The target was the bacterial large ribosomal subunit protein uL22: MQVTAREKYIRMSPRKMRLVVDAVRGKPVNEALAILRFMPTVAAEAVRKAVASAVANAENNDALDAEDLYIHSITSDTGPSMKRFRPRAHGRVSPLIKRSANLTVVLAEKES

The starting design was a 91-residue minibinder: SPPDEYAKVVARALIEILEKYSDPYAKEIIELAKELIEDPEKALDKLIEKQEEYIEALEKQPKSNRRDFIIFVLKLSIKLLRAYKEAKAQQ

Modelled complex:
Amino acid sequence: MQVTAREKYIRMSPRKMRLVVDAVRGKPVNEALAILRFMPTVAAEAVRKAVASAVANAENNDALDAEDLYIHSITSDTGPSMKRFRPRAHGRVSPLIKRSANLTVVLAEKES
Amino acid sequence: SPPDEYAKVVARALIEILEKYSDPYAKEIIELAKELIEDPEKALDKLIEKQEEYIEALEKQPKSNRRDFIIFVLKLSIKLLRAYKEAKAQQ
């Protein structure tokens, strides 16, 4: 059985997010959560939140036990970018690009 | 320094993970981790050594998910703390 959680519009570079995602892909959820606690980045906190949400969904909605779950897939996709403009002297503006990422976590039961 | 700050991150994570266990080894490791946060260089070797002792004790117990998880955490912590020690020696 698979359980999906999504986190959208995370204010984080998709490249930084992929580094964290790769560190936890395929691992038992409890090991993944421990790894993420050892990583002192905003990207790791976002991934930890998404994994914890997926575990809570699996426990609450499907009566699954976290000890029986692993990260079946986890992907980070480029989310929408937002242009901002900063006013400058003499009526000029300069662009400011805000990047975002979408995070998808799929948990599955371990096979016996 | 950046290496010292990372060692403190490792120590805080170790405290948070182990504090739910009442095992005497876990309690001693938590106290050593607290000492490392205050003075990373003095507590480092003791913390590594105590974690190695706990792993040896756990390996004598029957295999279980709890045992295997704690061993995983301790090995990861030791790996990261040894990397910190090497980085410090190069400064």
């Amino acid at each position: 059985m698979q359980v999906t959680a999504r986190e959208k519009y995370i204010r984080m570079s998709p490249r930084k997010m992929r580094l964290v995602v790769d560190a936890v892909r395929g691992k038992p959820v409890n090991e993944a959560l421990a790894i993420l606690r050892f990583m002192p980045t905003v990207a790791a906190e976002a991934v930890r939140k998404a994994v914890a949400s997926a575990v809570a969904n699996a426990e609450n909605n499907d009566a699954l036990d976290a000890e029986d779950l692993y990260i079946h897939s986890i992907t980070s996709d480029t989310g929408p970018s937002m242009k901002r403009f900063r006013p400058r002297a003499h009526g000029r503006v300069s662009p400011l690009i805000k990047r975002s990422a979408n995070l998808t976590v799929v948990l599955a039961e371990k096979e016996s | 320094s950046p290496p010292d700050e990372y060692a403190k991150v490792v120590a805080r994570a170790l405290i948070e993970i182990l504090e739910k266990y009442s095992d005497p080894y876990a309690k001693e490791i938590i106290e050593l981790a607290k000492e490392l946060i205050e003075d990373p260089e003095k507590a480092l070797d003791k913390l590594i050594e105590k974690q190695e002792e706990y792993i040896e004790a756990l390996e004598k117990q029957p295999k279980s998910n709890r045992r295997d998880f704690i061993i995983f955490v301790l090995k990861l912590s030791i790996k990261l703390l040894r990397a910190y020690k090497e980085a410090k020696a190069q400064q």

The site centered on a target helix carrying Asn30, Glu31, Ala34, Ile35, Arg37 and Phe38, followed by a loop with Met39 and Pro40. The binder met it with helices 1 and 4. All structures and outcomes here were predicted by computer, and none was measured. Every mutation was made in the binder, starting from the best design so far.

The first trial changed valine 9 to alanine and valine 10 to isoleucine in helix 1, and valine 73 to alanine in helix 4. It scored far below the starting design, with no reliable pose. Val9 had rested on the target's Pro40, and the other two on its Phe38, so the shorter alanines may have left gaps.

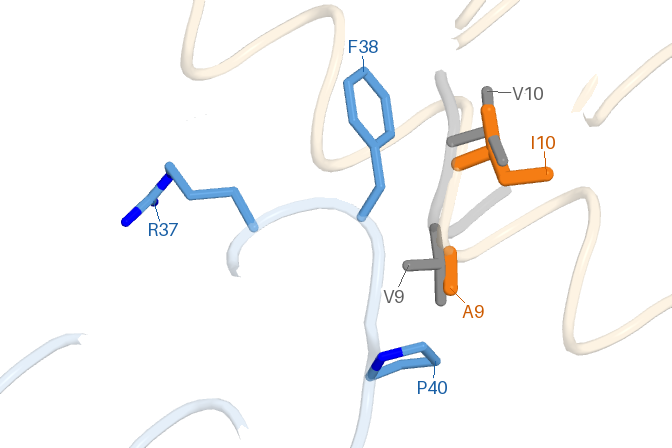
Valine 9 to alanine and valine 10 to isoleucine by target Arg37, Phe38 and Pro40, with old side chains gray, new ones orange and target residues blue. Only one of the repeated predictions is pictured each time, with dashes for its possible hydrogen bonds; the text counts only contacts that most of the models share.

Trial 2 changed glutamate 16 to glutamine, isoleucine 17 to aspartate and leucine 76 to isoleucine. Predicted affinity was far lower, and the placement became uncertain. Glutamine could not reproduce Glu16's salt bridge to target Arg37, while aspartate put a charge where Ile17 had covered target Ala34, Arg37 and Phe38. Leu76 had lain against target Ile35 and Phe38.

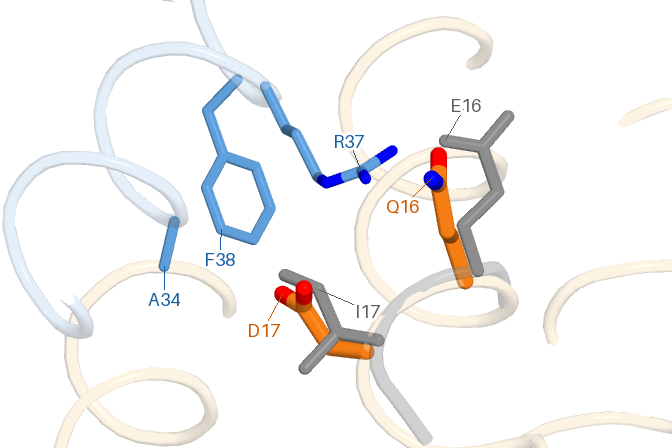
Isoleucine 17 to aspartate and glutamate 16 to glutamine, overlaid on the earlier pose by target Ala34, Arg37 and Phe38.

Alanine 13 to phenylalanine, leucine 14 to tyrosine and phenylalanine 72 to arginine made up trial 3. The predicted effect was strongly negative, leaving no dependable pose. Ala13 had sat against target Arg37 and Phe38, probably without room for a ring. Leu14 had only grazed Phe38, while Phe72 had covered target Glu31 and Ile35.

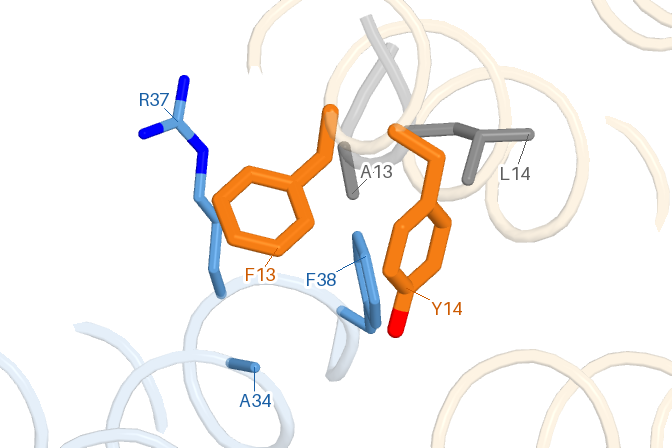
Alanine 13 to phenylalanine and leucine 14 to tyrosine by target Ala34, Arg37 and Phe38.

In trial 4, isoleucine 17 to alanine with valine 73 to serine was predicted to diminish binding sharply. No clear pose emerged, perhaps because both mutations stripped nonpolar surface from around the target's Phe38.

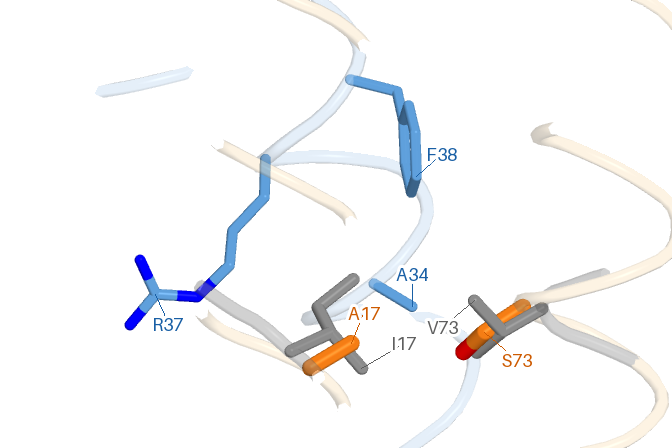
Isoleucine 17 to alanine and valine 73 to serine by target Ala34, Arg37 and Phe38.

Trial 5 paired glutamate 16 to asparagine with leucine 80 to tyrosine and scored below the starting design. Tyr80, in helix 4, touched target Phe38 as leucine had. Asn16 still reached target Arg37 but lacked the salt bridge, a plausible source of the loss.

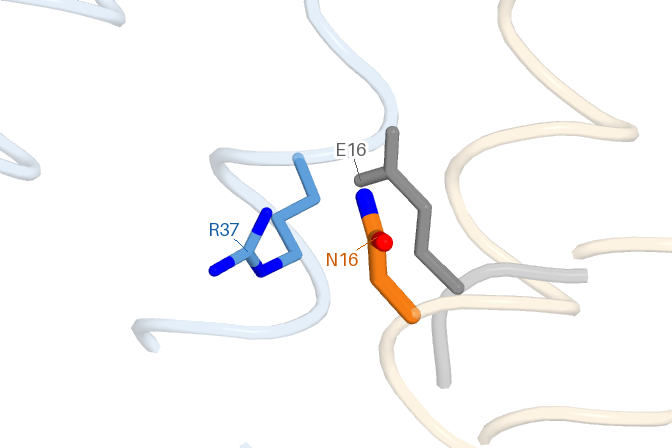
Glutamate 16 to asparagine by target Arg37.

With valine 9 to arginine and alanine 13 to asparagine in trial 6, predicted affinity was much lower. Both new residues hydrogen-bonded to the backbone of target Arg37. However, position 9 left target Pro40, binder Ile17 lost target Ala34 and Arg37, and binder Ser77 lost target Phe38. The new bonds apparently could not make up for the looser fit.

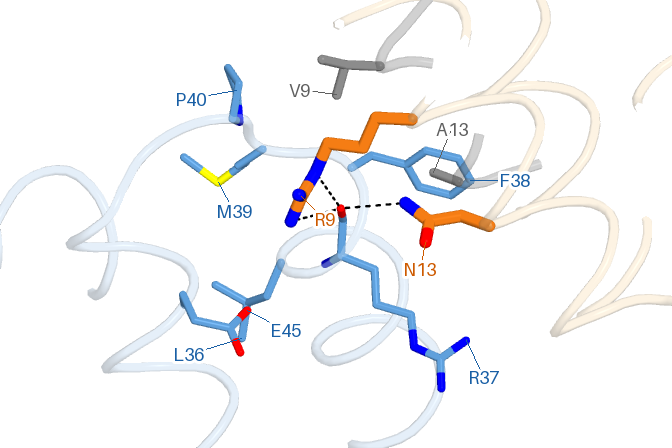
Valine 9 to arginine and alanine 13 to asparagine by target Arg37, Phe38, Met39 and Pro40.

Trial 7, alanine 13 to serine with phenylalanine 72 to histidine, scored far below the starting design and could not be placed reliably. Both mutations added polarity with little change in size, suggesting that the surface against target Phe38, Ile35 or both needed to stay nonpolar.

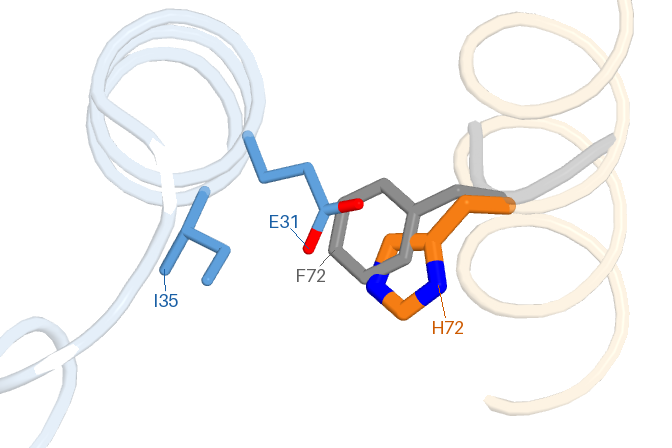
Phenylalanine 72 to histidine, overlaid on the earlier pose by target Glu31 and Ile35.

Trial 8 changed isoleucine 17 to valine, phenylalanine 72 to tyrosine and leucine 76 to phenylalanine. The predicted effect was strongly negative, and the pose was uncertain. All three stayed largely hydrophobic, so shape may have mattered around target Ala34, Ile35 and Phe38.

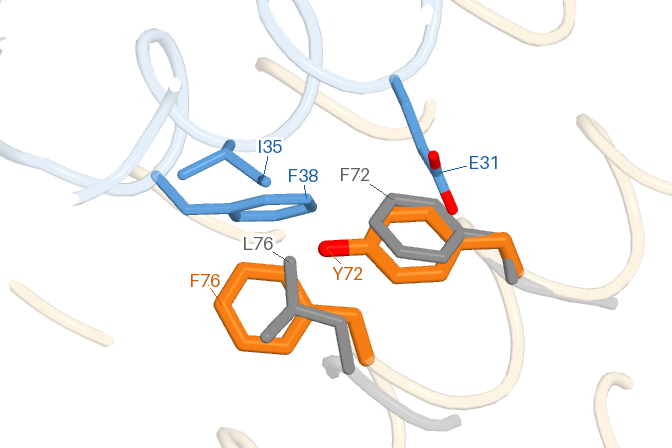
Phenylalanine 72 to tyrosine and leucine 76 to phenylalanine by target Glu31, Ile35 and Phe38.

Alanine 13 to phenylalanine, phenylalanine 72 to lysine and serine 77 to glutamate, in trial 9, were together predicted to diminish binding greatly. No trustworthy pose remained. Besides possible crowding at position 13, charges now replaced residues that had touched the target's hydrophobic Ile35 and Phe38.

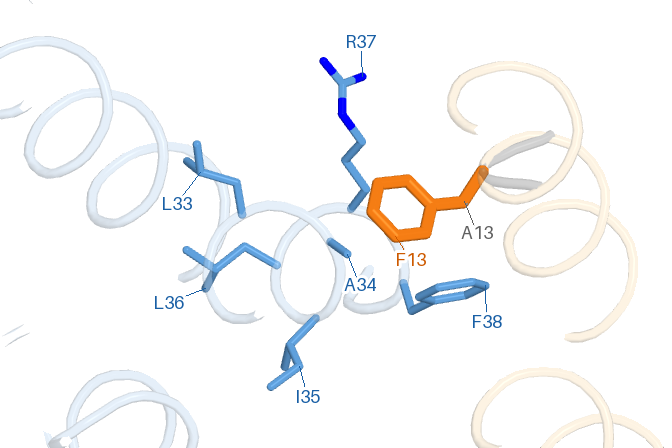
Alanine 13 to phenylalanine, overlaid on the earlier pose by target Ala34, Arg37 and Phe38.

Trial 10 changed valine 9 to histidine, leucine 36 to phenylalanine in helix 2, and aspartate 68 to asparagine in helix 4. It scored above the starting design, and all three were carried forward. Where valine had touched only target Pro40, His9 lay against Phe38, Met39 and Pro40 and hydrogen-bonded to the backbone of Arg37 and Met39. Binder Glu16 added packing against target Arg37, although Ile17 lost that contact and Tyr6 lost its hydrogen bond to the target's Phe38 backbone. Binder positions 36 and 68 made no lasting target contact. The compact, polar histidine ring was therefore the likeliest contributor, though it was not tested alone.

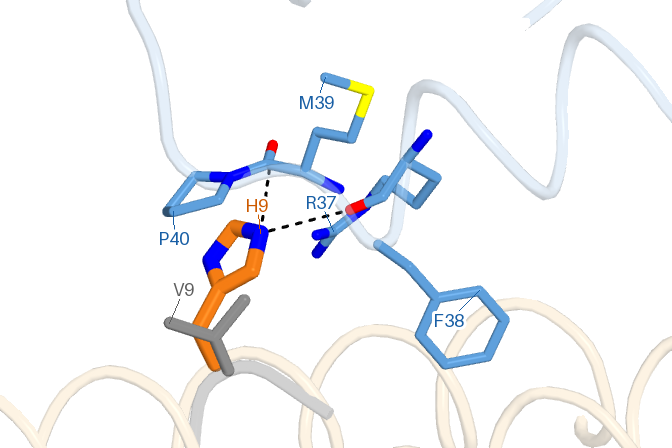
Valine 9 to histidine by target Arg37, Phe38, Met39 and Pro40.

In trial 11, alanine 7 to glycine and leucine 80 to glycine were predicted to boost binding, and both entered the best design so far. Position 7, in helix 1, stayed off the interface. Position 80 gave up target Phe38, while binder Leu76 gained target Ala34. Helix 4 may have settled closer, but glycine usually destabilizes helices, and the contacts did not fully explain the gain.

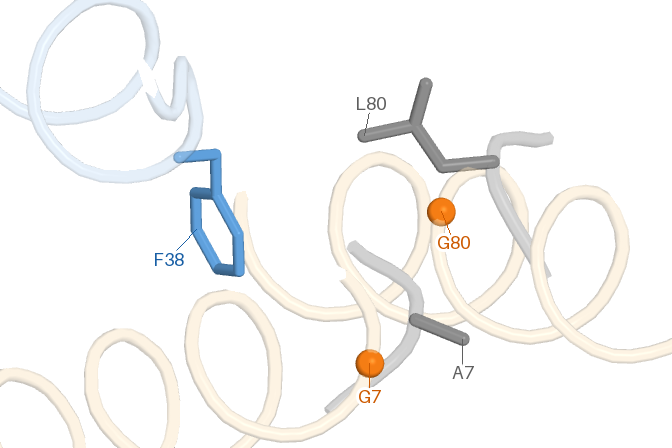
Leucine 80 to glycine and alanine 7 to glycine, with target Phe38.

Trial 12 combined valine 10 to isoleucine with glutamate 49 to lysine in helix 3. Predicted affinity was about unchanged, and neither was kept. Ile10 touched target Phe38 as valine had, and position 49 had no stable contact. This suggested that the alanines were the problem in trial 1.

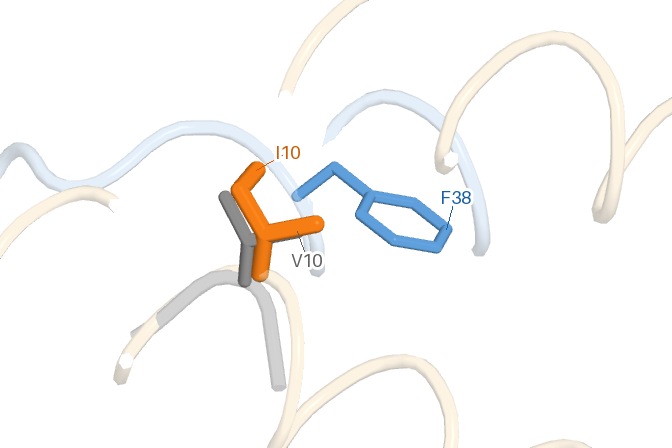
Valine 10 to isoleucine by target Phe38.

Valine 10 to arginine with phenylalanine 72 to glycine, trial 13, scored far below the best design so far. The pose became unreliable, plausibly because a long, charged side chain faced target Phe38 and the ring covering target Glu31 and Ile35 was gone.

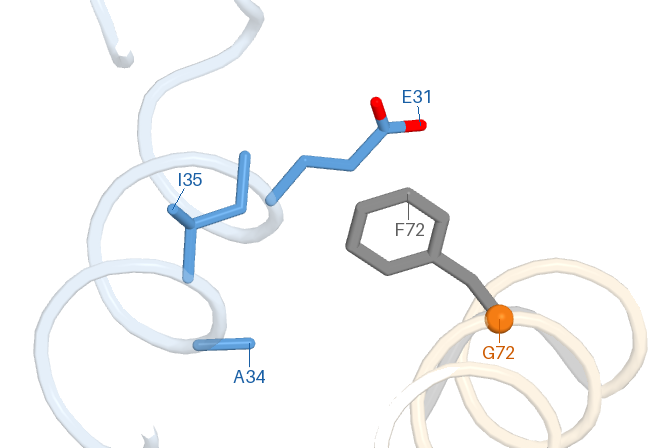
Phenylalanine 72 to glycine, overlaid on the earlier pose by target Glu31, Ala34 and Ile35.

For valine 10 to leucine and leucine 14 to tryptophan in trial 14, the predicted effect was strongly negative. Leu10 kept contact with target Phe38 and Trp14 only brushed it, but binder Leu76 lost target Ala34. Added bulk may have shifted the helices, though the contacts changed too little to explain so large a drop.

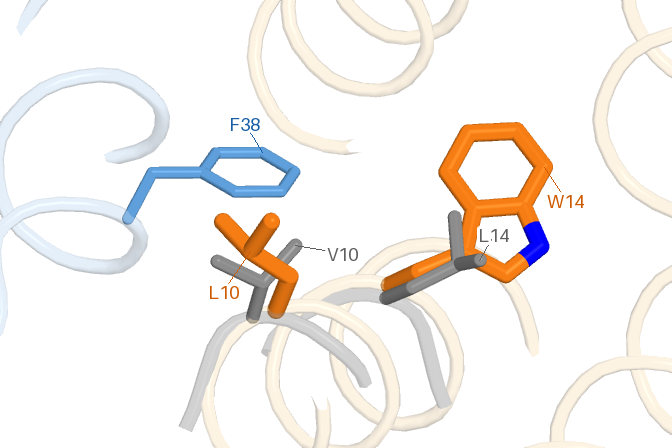
Valine 10 to leucine and leucine 14 to tryptophan by target Phe38.

Trial 15 changed valine 73 to tyrosine and leucine 76 to phenylalanine. Predicted affinity was far lower, with no convincing pose. Both original residues had met target Phe38, and Leu76 also Ala34 and Ile35, so aromatic rings probably overfilled the space.

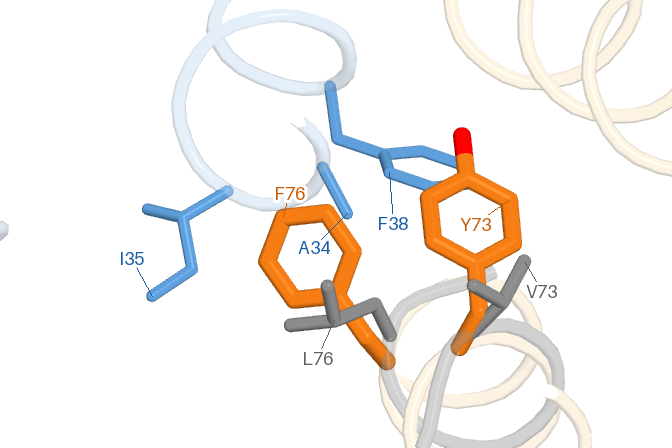
Leucine 76 to phenylalanine and valine 73 to tyrosine, overlaid on the earlier pose by target Ala34, Ile35 and Phe38.

Arginine 12 to phenylalanine, glutamate 16 to arginine and phenylalanine 72 to methionine scored below the best design so far in trial 16. Position 12 lost its faint contact with target Arg37, and Arg16 replaced the salt bridge to that residue with a likely repulsion. Met72 kept target Glu31 but lost Ile35. Binder Ile17 regained target Arg37, while Leu76 lost target Ala34.

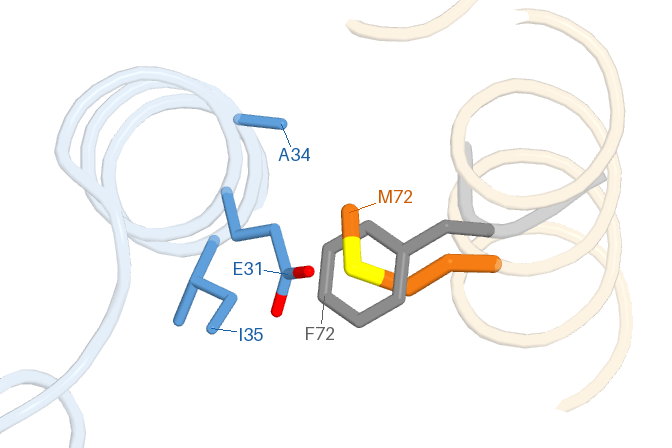
Phenylalanine 72 to methionine by target Glu31, Ala34 and Ile35.

In trial 17, proline 2 to alanine in helix 1 and lysine 42 to asparagine in a loop had an essentially neutral predicted effect and were not kept. Neither position held a steady target contact before or after.

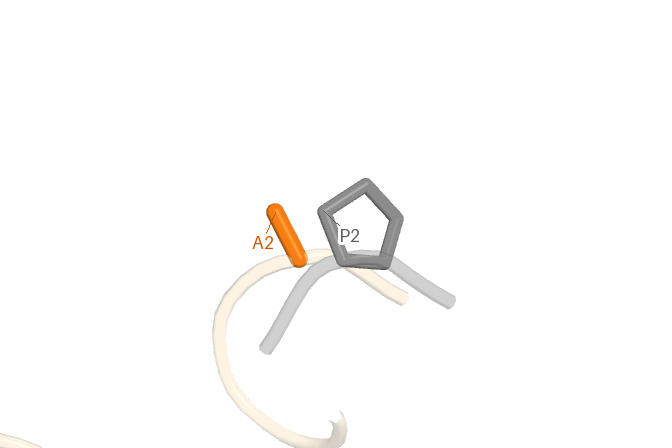
Proline 2 to alanine, with no target residue near enough to draw.

Trial 18, phenylalanine 69 to lysine with serine 77 to phenylalanine, was predicted to diminish binding severely and gave no reliable pose. It removed the helix 4 ring lying on target Asn30 and Ala34, and may have crowded target Phe38, where the small serine had fitted.

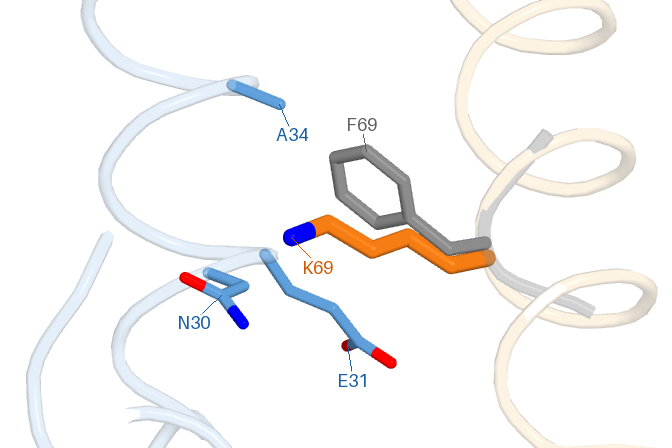
Phenylalanine 69 to lysine, overlaid on the earlier pose by target Asn30, Glu31 and Ala34.

The best design overall came from trial 11 and carried Gly7, His9, Phe36, Asn68 and Gly80. It scored far above the start and had a confidently predicted interface: SPPDEYGKHVARALIEILEKYSDPYAKEIIELAKEFIEDPEKALDKLIEKQEEYIEALEKQPKSNRRNFIIFVLKLSIKGLRAYKEAKAQQ

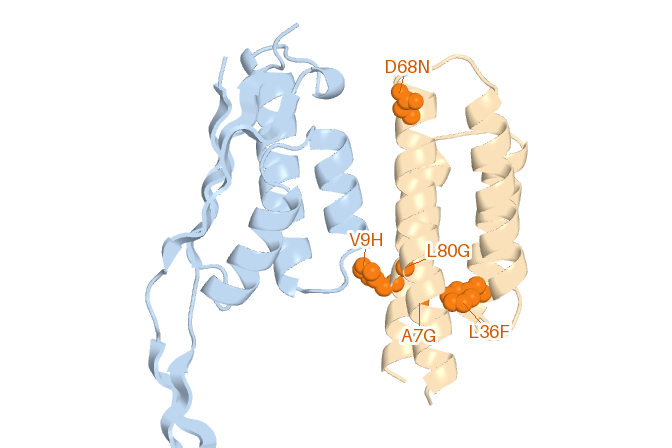
The final complex, with the target pale blue, the binder pale orange and side chains that differ from the start as orange spheres.

The predictions favored a close, mostly nonpolar fit around the target's Phe38, formed by binder Val10, Ala13, Ile17, Val73, Leu76 and Ser77. Positions 13 and 77 appeared to need small side chains and the others medium aliphatic ones, with isoleucine tolerated at 10 and no side chain needed at 80. Binder Phe69 covered target Asn30 and Ala34, and Phe72 covered Glu31 and Ile35.

At the edges, the predictions favored histidine at binder position 9, which both packed against the target's loop and bonded to its backbone, and glutamate at 16 to pair with target Arg37. Binder Tyr6 rested on target Pro40, and Asn65 hydrogen-bonded to target Glu67.

They disfavored designs with new rings or charges around Phe38, smaller residues at 17 or 73, a replacement for Phe72, or no negative charge at 16. Because every trial combined mutations, these preferences were inferred from groups of changes and remained uncertain for any single position.